A nanobody against an Ancylostoma Rab-GAP TBC domain-containing protein

A surface that mixes hydrocarbon, charge and exposed backbone poses a problem: a binder must replace the water around polar groups while fitting closely against nonpolar ones. Such a site, built of helices, loops and a short strand, was presented by a Rab-GAP TBC domain-containing protein from Ancylostoma.

Target sequence: MCRFTEIFPDCRKLAKLLDNKKSVPELESFMTLYCKKRNVDYKKDSGWIVVLEKILKFDLPPEHLFNVFFAFTTKYIPKETKENAQIYDLFRLLLQYHDPQISSHLDSLKYSPYCYASLWFSTILAGSVDDAVCKALWELYIEKGDPFLIFYMALVLVINARDQLLQVGLEHRESLGPRN

Starting nanobody: DVQLVESGGGLVQPGGSLRLSCAASGRTISDYAMGWFRQAPGKAREFVVAIGWDGRTLDAVSLEGRFTISRDNAKNTVYLQINSLRPEDTAVYYCASIRYPSDPLAVILSPLDYWGQGTLVTVSS

Modelled complex:
Amino acid sequence: MCRFTEIFPDCRKLAKLLDNKKSVPELESFMTLYCKKRNVDYKKDSGWIVVLEKILKFDLPPEHLFNVFFAFTTKYIPKETKENAQIYDLFRLLLQYHDPQISSHLDSLKYSPYCYASLWFSTILAGSVDDAVCKALWELYIEKGDPFLIFYMALVLVINARDQLLQVGLEHRESLGPRN
Amino acid sequence: DVQLVESGGGLVQPGGSLRLSCAASGRTISDYAMGWFRQAPGKAREFVVAIGWDGRTLDAVSLEGRFTISRDNAKNTVYLQINSLRPEDTAVYYCASIRYPSDPLAVILSPLDYWGQGTLVTVSS
Repeated sequence: MCRFTEIFPDCRKLAKLLDNKKSVPELESFMTLYCKKRNVDYKKDSGWIVVLEKILKFDLPPEHLFNVFFAFTTKYIPKETKENAQIYDLFRLLLQYHDPQISSHLDSLKYSPYCYASLWFSTILAGSVDDAVCKALWELYIEKGDPFLIFYMALVLVINARDQLLQVGLEHRESLGPRN
Repeated sequence: DVQLVESGGGLVQPGGSLRLSCAASGRTISDYAMGWFRQAPGKAREFVVAIGWDGRTLDAVSLEGRFTISRDNAKNTVYLQINSLRPEDTAVYYCASIRYPSDPLAVILSPLDYWGQGTLVTVSS
């Protein structure tokens, strides 16, 4: 049902977004070092490029960039974010507890938490909130050091949108009513 | 830069139909969720319909299925088909998009990064 792969920006797109302040080979070398240090293969569906783009906007000293990116992504991105990850079961339980009506409505739309929250978890909200909110949240992450903060922020995002969410449904068909 | 340009608005009679276009440049829009919104004079902008990267759609229930979104990837264009037009459909219609690929639900849950200038639809009895 939900797909979340192979459409994230790549290093070429990122270089253009940065007005070529970082070259494509430079960005690719950065991600290669990252993957080697983590002992993982590069994952196009990971959201790492999205996080990198956001961190680069914060004007960190260049000598700290890699270590900040490495520490931030390894501490605050859940280790498993694919469709069957336990984080989505946990989030659904939290949503059911705090707002059972919206939880039931999203179930009726056949949208699992993976469908609407996987980007939030895999990018630490970098792709899903404006830059000022993202910066404030990431500063709170650094201050508190709580890797579960994302669950509470995700709850707030869904619950704040409940009135809008309750007004949408799955596709309407022509058999639902007359045309004209 | 990503640009969205709506067209196709105009004056129509109640009961008529209209198709709006949203032509995009600067990116391939087939990879992203796209949505249509509308704003009547003096009212808040409201959600109409969205399509996800996989072609799945969501719409506002109050609009009773009269609004259909579709996409032509070869033309990098999204369409809004409006049927059984009513005077209350008079509004400026906007297309909008998210920077990252997602399902159509993200049109509601995330800030929209790109907006068109809008096209006016007037339904006059």

All structures and binding outcomes were computed predictions, not measurements. Numbering is sequential along each chain and follows no antibody scheme. Each mutant carried substitutions in the best nanobody so far, called the template. At the start, the binder's CDR3 lay across the target's helices and loops, while CDR2 ran beside the strand.

P101G replaced a CDR3 proline that rested against target I7. Predicted binding improved, and the mutant became the template. The glycine backbone formed a hydrogen bond to target E6, and binder Y32 took up contact with target I7. Removing the proline ring probably let the loop settle into a more favorable shape.

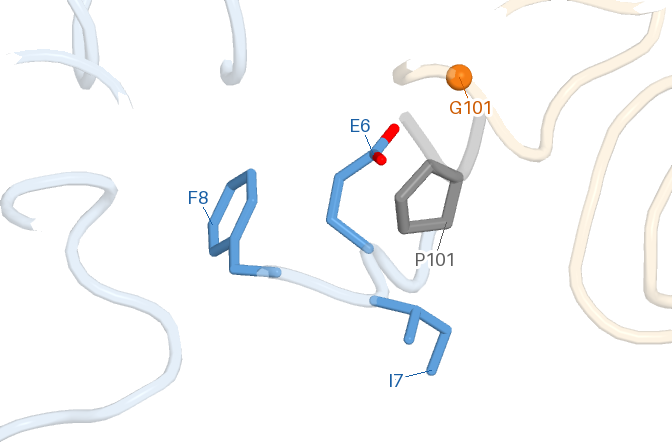
P101G near target E6, I7 and F8, with the old side chain gray, the new residue orange and target residues blue. These views use one predicted model apiece and draw its polar contacts as dashes; the description keeps to bonds found in a majority of the models.

P111Y changed a CDR3 proline that touched target V129. It neither helped nor hurt predicted binding, and the template was kept. The tyrosine made a main-chain hydrogen bond with target S128 and lay against target V129 and D130. Why these additions brought no clear gain was not evident.

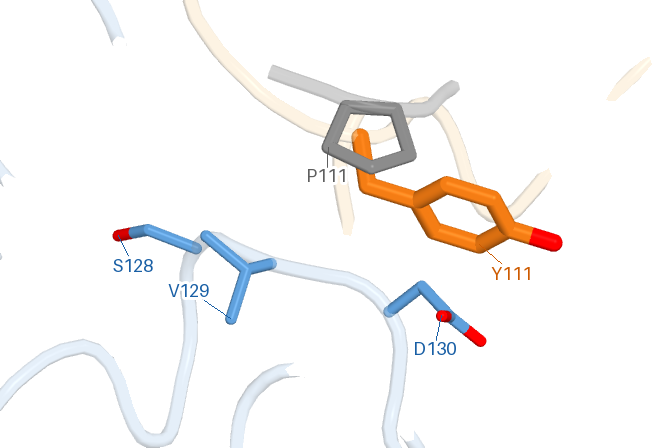
P111Y beside target S128, V129 and D130.

W53Q/L58K altered CDR2, where the tryptophan had met target R3 and the leucine target L109 and Y111. The mutant was a weaker predicted binder than the template and was set aside. The glutamine found no lasting partner, the lysine formed a salt bridge with target E171, and the nanobody shifted, parting its F47 from target V168. The new ion pair apparently could not repay the lost packing, though neither substitution was tested alone.

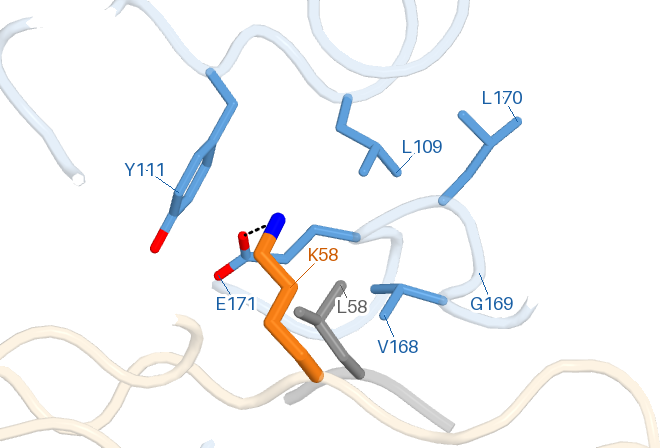
L58K among target L109, Y111, V168, L170 and E171.

D31W/D103M replaced a CDR1 aspartate touching target I7 and a CDR3 aspartate touching target Y111. Computed affinity declined. The methionine reached target Y111 and C115, but the tryptophan made no stable contact, and binder Y32, W53 and Y100 lost contacts near the target's amino terminus. The larger side chains may have loosened that edge of the interface.

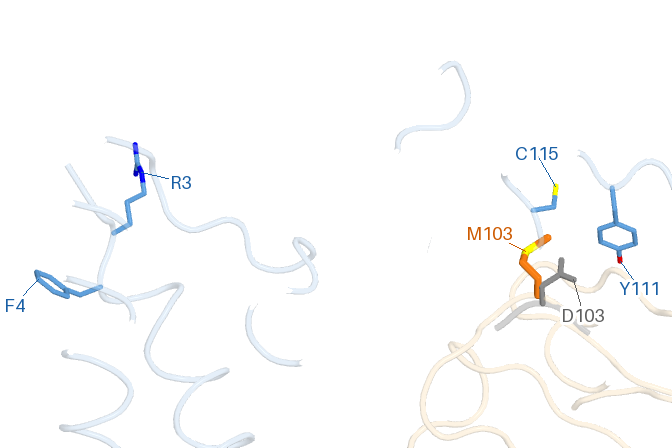
D103M with target R3, F4, Y111 and C115.

S110Y enlarged a CDR3 serine that only grazed target S128. The mutant was predicted to perform like the template and was not retained. The ring lay against target L119, W120 and S128, and the tyrosine hydrogen-bonded to the backbone of target Y116. The cost of accommodating it may have offset these contacts.

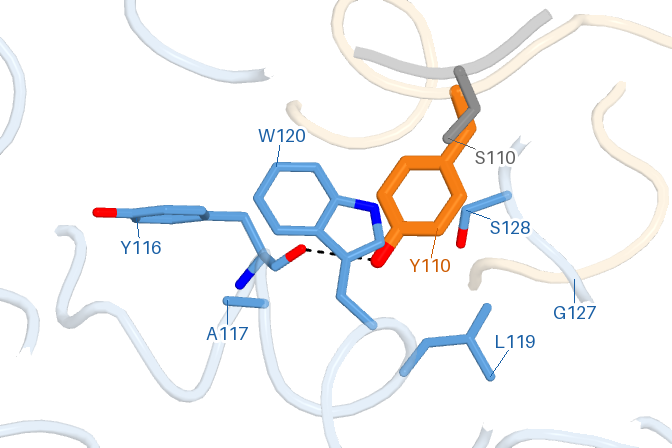
S110Y among target Y116, L119, W120 and S128.

D59Y/P111Y changed a CDR2 aspartate, which paired with the backbone of target G169 and sat near the like charge of target E171, along with the proline on target V129. In the model this looked like a better binder, and both substitutions entered the template. Binder Y59 kept the backbone bond and spread over target G169, L170 and E171, while binder Y111 again bonded to target S128. Since P111Y alone had made little difference, D59Y appeared necessary for the gain, perhaps by exchanging repulsion for packing, although the two could have cooperated.

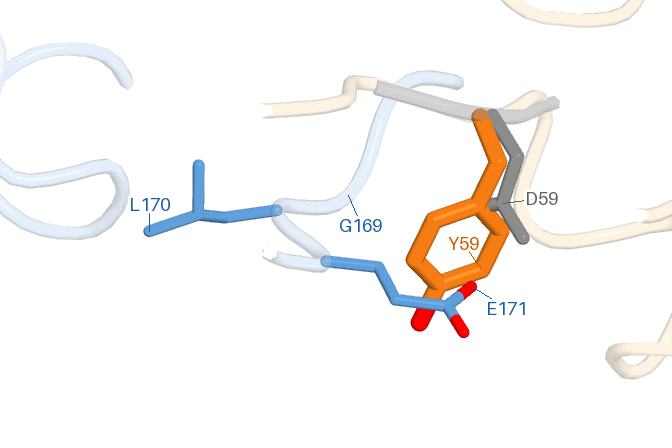
D59Y alongside target G169, L170 and E171.

D31W/D103R replaced the aspartate on target I7 and the aspartate that now hydrogen-bonded to target Y111. Predicted binding worsened sharply. The tryptophan again lacked a steady partner, the arginine touched target C115 instead of Y111, and the nanobody moved, breaking the bonds from its G101 and S102 to target E6 and T5. A long cation probably fitted poorly where a short acid had been, but its effect could not be separated from that of D31W.

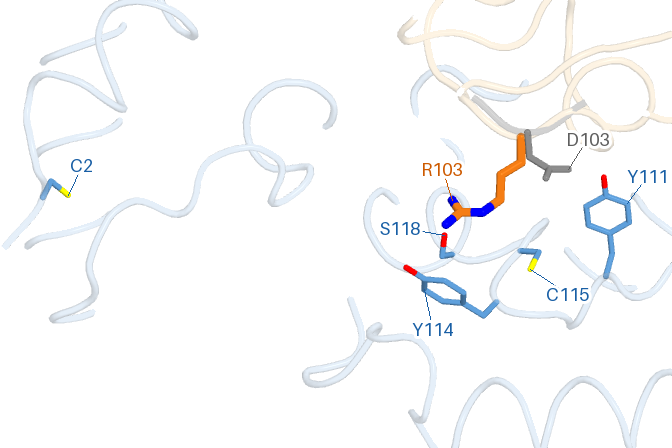
D103R with target C2, Y111, Y114, C115 and S118.

T57V/S110Y changed a CDR2 threonine hydrogen-bonded to the backbone of target E171 and the serine resting on target S128. The pair helped predicted binding and was carried forward. Valine preserved the main-chain pairing while giving up the threonine's additional hydrogen bond. The tyrosine bonded to the backbone of target Y116 and nestled among target Y116, L119, W120 and S128. Valine's preference for extended backbones may have helped, but S110Y had been neutral only on an earlier template, so the credit could not be divided.

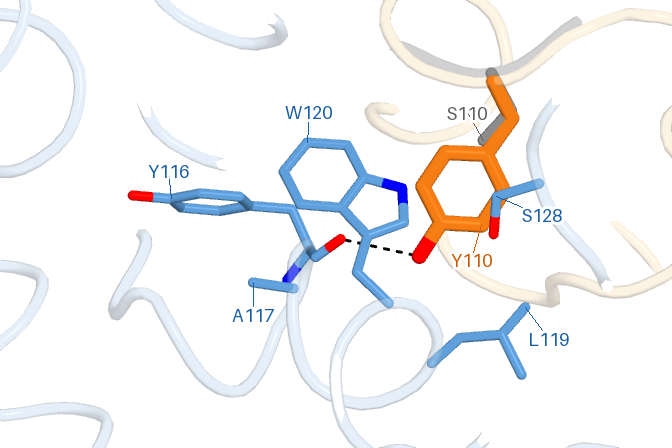
S110Y with target Y116, A117, L119, W120 and S128.

Y32W/P104Y enlarged two residues at the margin: the CDR1 tyrosine brushed target I7, and the CDR3 proline brushed target Y111 and L170. Modelled affinity fell steeply. The tryptophan held no persistent contact, whereas the new tyrosine packed against target Y111 and L170. The contacts did not explain so large a loss; the proline may have been maintaining the shape of the loop.

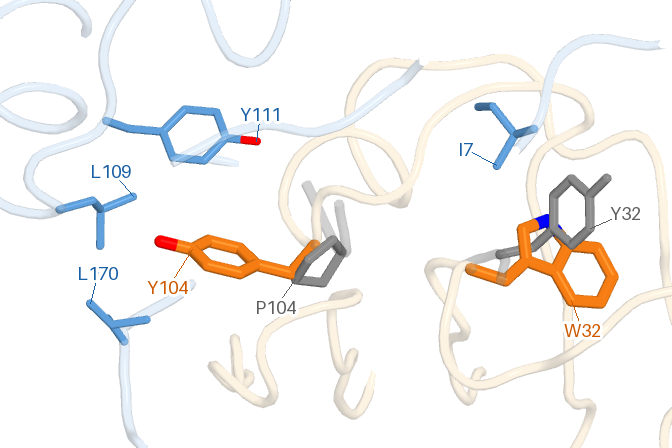
P104Y and Y32W with target I7, L109, Y111 and L170.

Y32W/Y111A combined the same change near target I7 with removal of the binder ring that covered target V129 and D130. The mutant underperformed the template in the prediction. This time the tryptophan reached target I7. Alanine retained the main-chain bond to target S128 and the contact with V129 but no longer reached D130, and binder Y110 lost its packing on target Y116. Reduced coverage was a plausible cause, though Y32W could also have contributed.

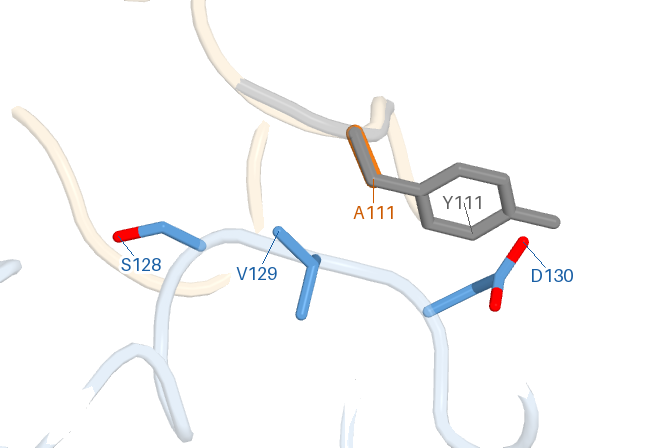
Y111A beside target S128, V129 and D130.

P104I/Y111R replaced the proline lightly touching target Y111 and L170 and the tyrosine over target V129 and D130. The computed result looked like a far worse binder. Isoleucine met target Y111. Arginine kept the main-chain bond and formed a salt bridge with target D130, but also approached the positive charge of target K54. That repulsion may have offset the bridge, and another large loss on replacing binder P104 suggested, without proving, a structural role for the proline.

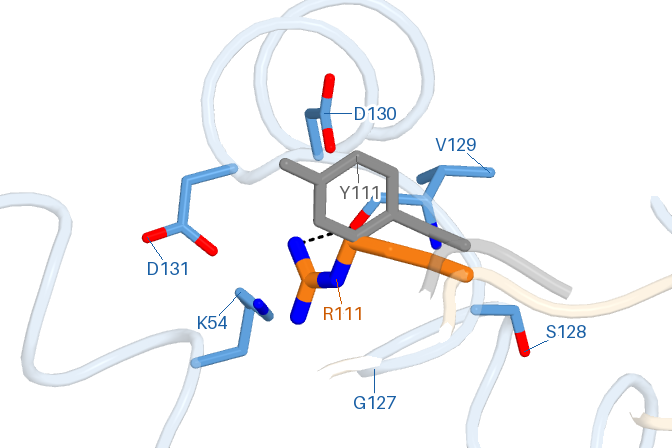
Y111R among target K54, S128, V129 and D130.

Y32S/D103M shortened the tyrosine that skimmed target I7 and replaced the aspartate bonded to target Y111. Predicted binding worsened. Serine had no regular partner, methionine lay against target C115 and P178, and binder Y100 lost touch with target F8 and P9. Nonpolar contact seemed a poor exchange for the aspartate's hydrogen bond, although the smaller residue in CDR1 might have mattered too.

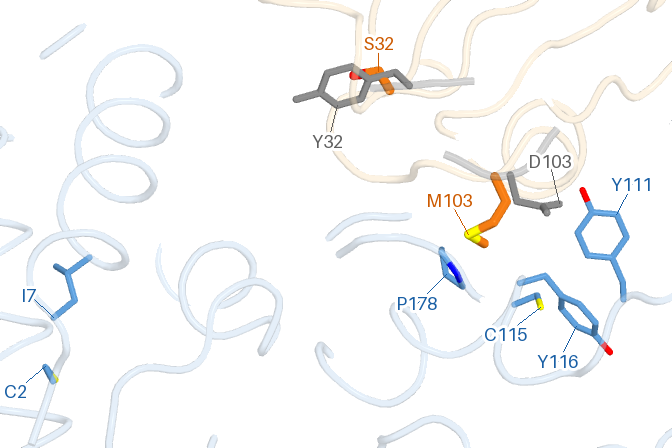
D103M and Y32S with target I7, Y111, C115 and P178.

Y59D/Y111E put acids in place of the tyrosines that covered target G169 to E171 and target V129 and D130. The pair hurt predicted binding. Both main-chain bonds survived, but the aspartate's packing was confined to target E171, and the glutamate sat close to target D130. Each substitution removed a ring and set a carboxylate near another, so lost packing and repulsion were both likely causes.

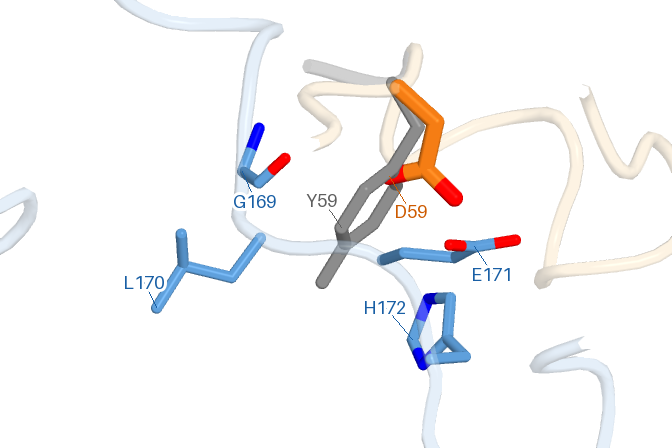
Y59D alongside target G169, L170, E171 and H172.

D103I/L105E changed the aspartate bonded to target Y111 and a CDR3 leucine lodged among target Y111, Y116 and L165. The mutant was predicted to be a much weaker binder than the template. Isoleucine scarcely reached target Y111, while glutamate lay against target Y116 and W120 and hydrogen-bonded to the latter. The nanobody shifted, and its R99 lost a salt bridge to target E53. Placing a charge in a hydrophobic patch probably cost more than the new bond returned, possibly compounded by loss of the aspartate.

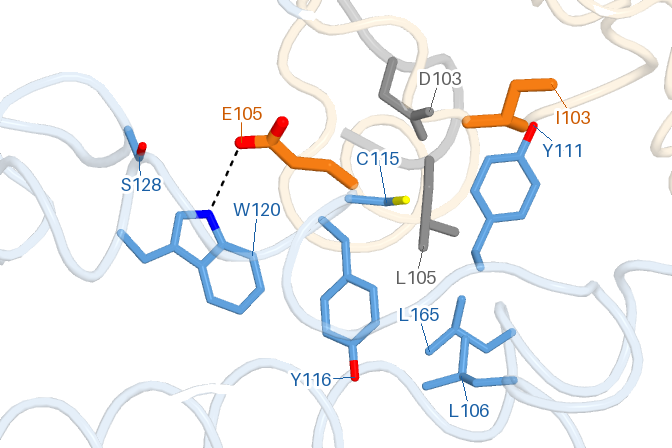
L105E and D103I among target L106, Y111, Y116, W120 and L165.

R99S/L109K replaced the CDR3 arginine paired with target E53, near target K54 and K57, and the leucine seated on target Y116, W120 and L165. Expected affinity declined greatly. Serine only brushed target L119, lysine made no sustained contact, and the binder changed position, with its I108 and Y110 also losing packing. The loss of an ion pair and of a hydrophobic anchor could each have contributed.

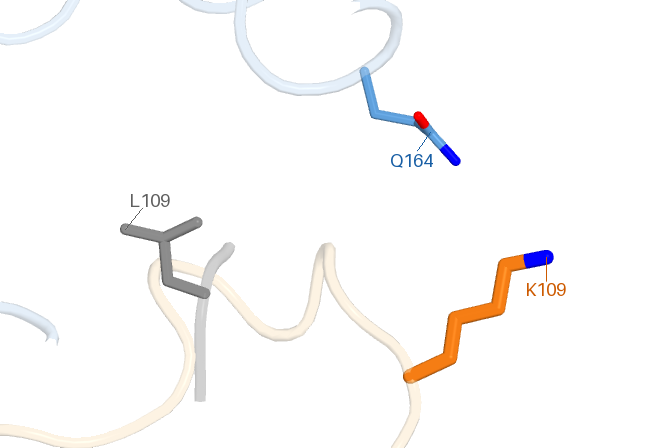
L109K near target Q164, with the old binder superimposed on the new pose.

L109F changed only that leucine on target Y116, W120 and L165. The mutant was predicted to underperform the template. Phenylalanine kept those neighbors and also reached target V158 and A161, but binder L105 lost its packing on target L165, as did binder Y110 on target Y116. The larger ring appeared to gain its contacts by crowding adjacent side chains.

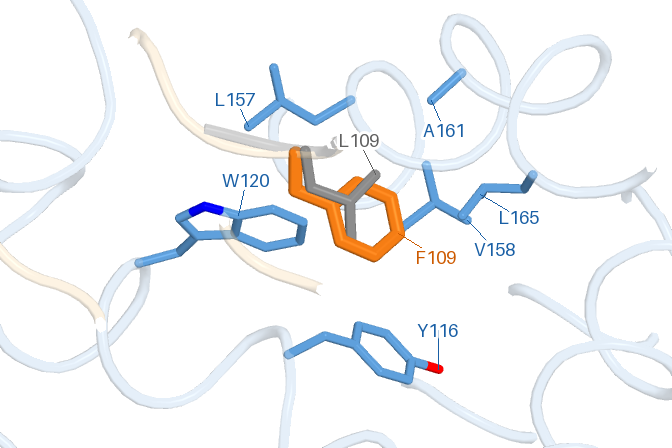
L109F among target Y116, W120, V158, A161 and L165.

The best design overall was T57V/D59Y/P101G/S110Y/P111Y, which was predicted to bind far better than the starting nanobody, through a confidently modelled interface.

Final sequence: DVQLVESGGGLVQPGGSLRLSCAASGRTISDYAMGWFRQAPGKAREFVVAIGWDGRVLYAVSLEGRFTISRDNAKNTVYLQINSLRPEDTAVYYCASIRYGSDPLAVILYYLDYWGQGTLVTVSS

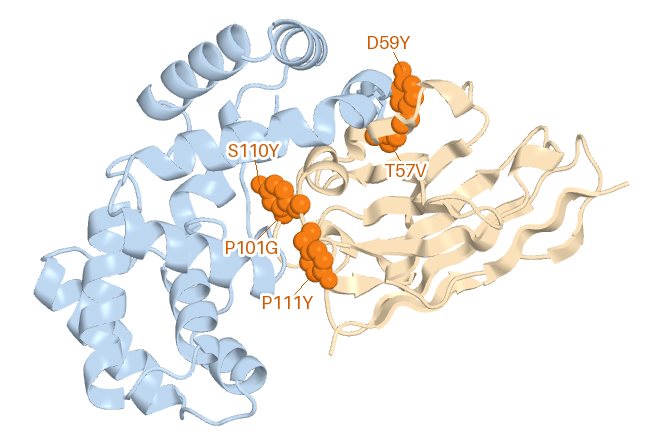
The final complex, with the target pale blue, the binder pale orange and side chains that differ from the start as orange spheres.

The predictions favored a binder that covered the hydrophobic patch around target Y116, W120 and L165 with aliphatic side chains at binder positions 105, 108 and 109, with leucine preferred to phenylalanine at 109. Around this core, the favored design held target E53 through binder R99 and Y100, and target Y111 through the short acid D103. Its CDR3 had glycine at 101, proline at 104, and tyrosines at 110 and 111, each of which accompanied a gain only when paired with another substitution. Along the target's strand, the predictions favored main-chain pairing from binder positions 57, 59 and 61, with uncharged side chains and an aromatic ring at 59.

What the predictions disfavored came mostly from paired substitutions and was correspondingly less certain: charges at binder positions 105 or 109, acids facing target E171 or D130, replacement of binder D103 or P104, and changes to binder D31, Y32 or W53 beside the target's amino terminus. Additional contacts, even salt bridges, were not in themselves enough to improve predicted binding.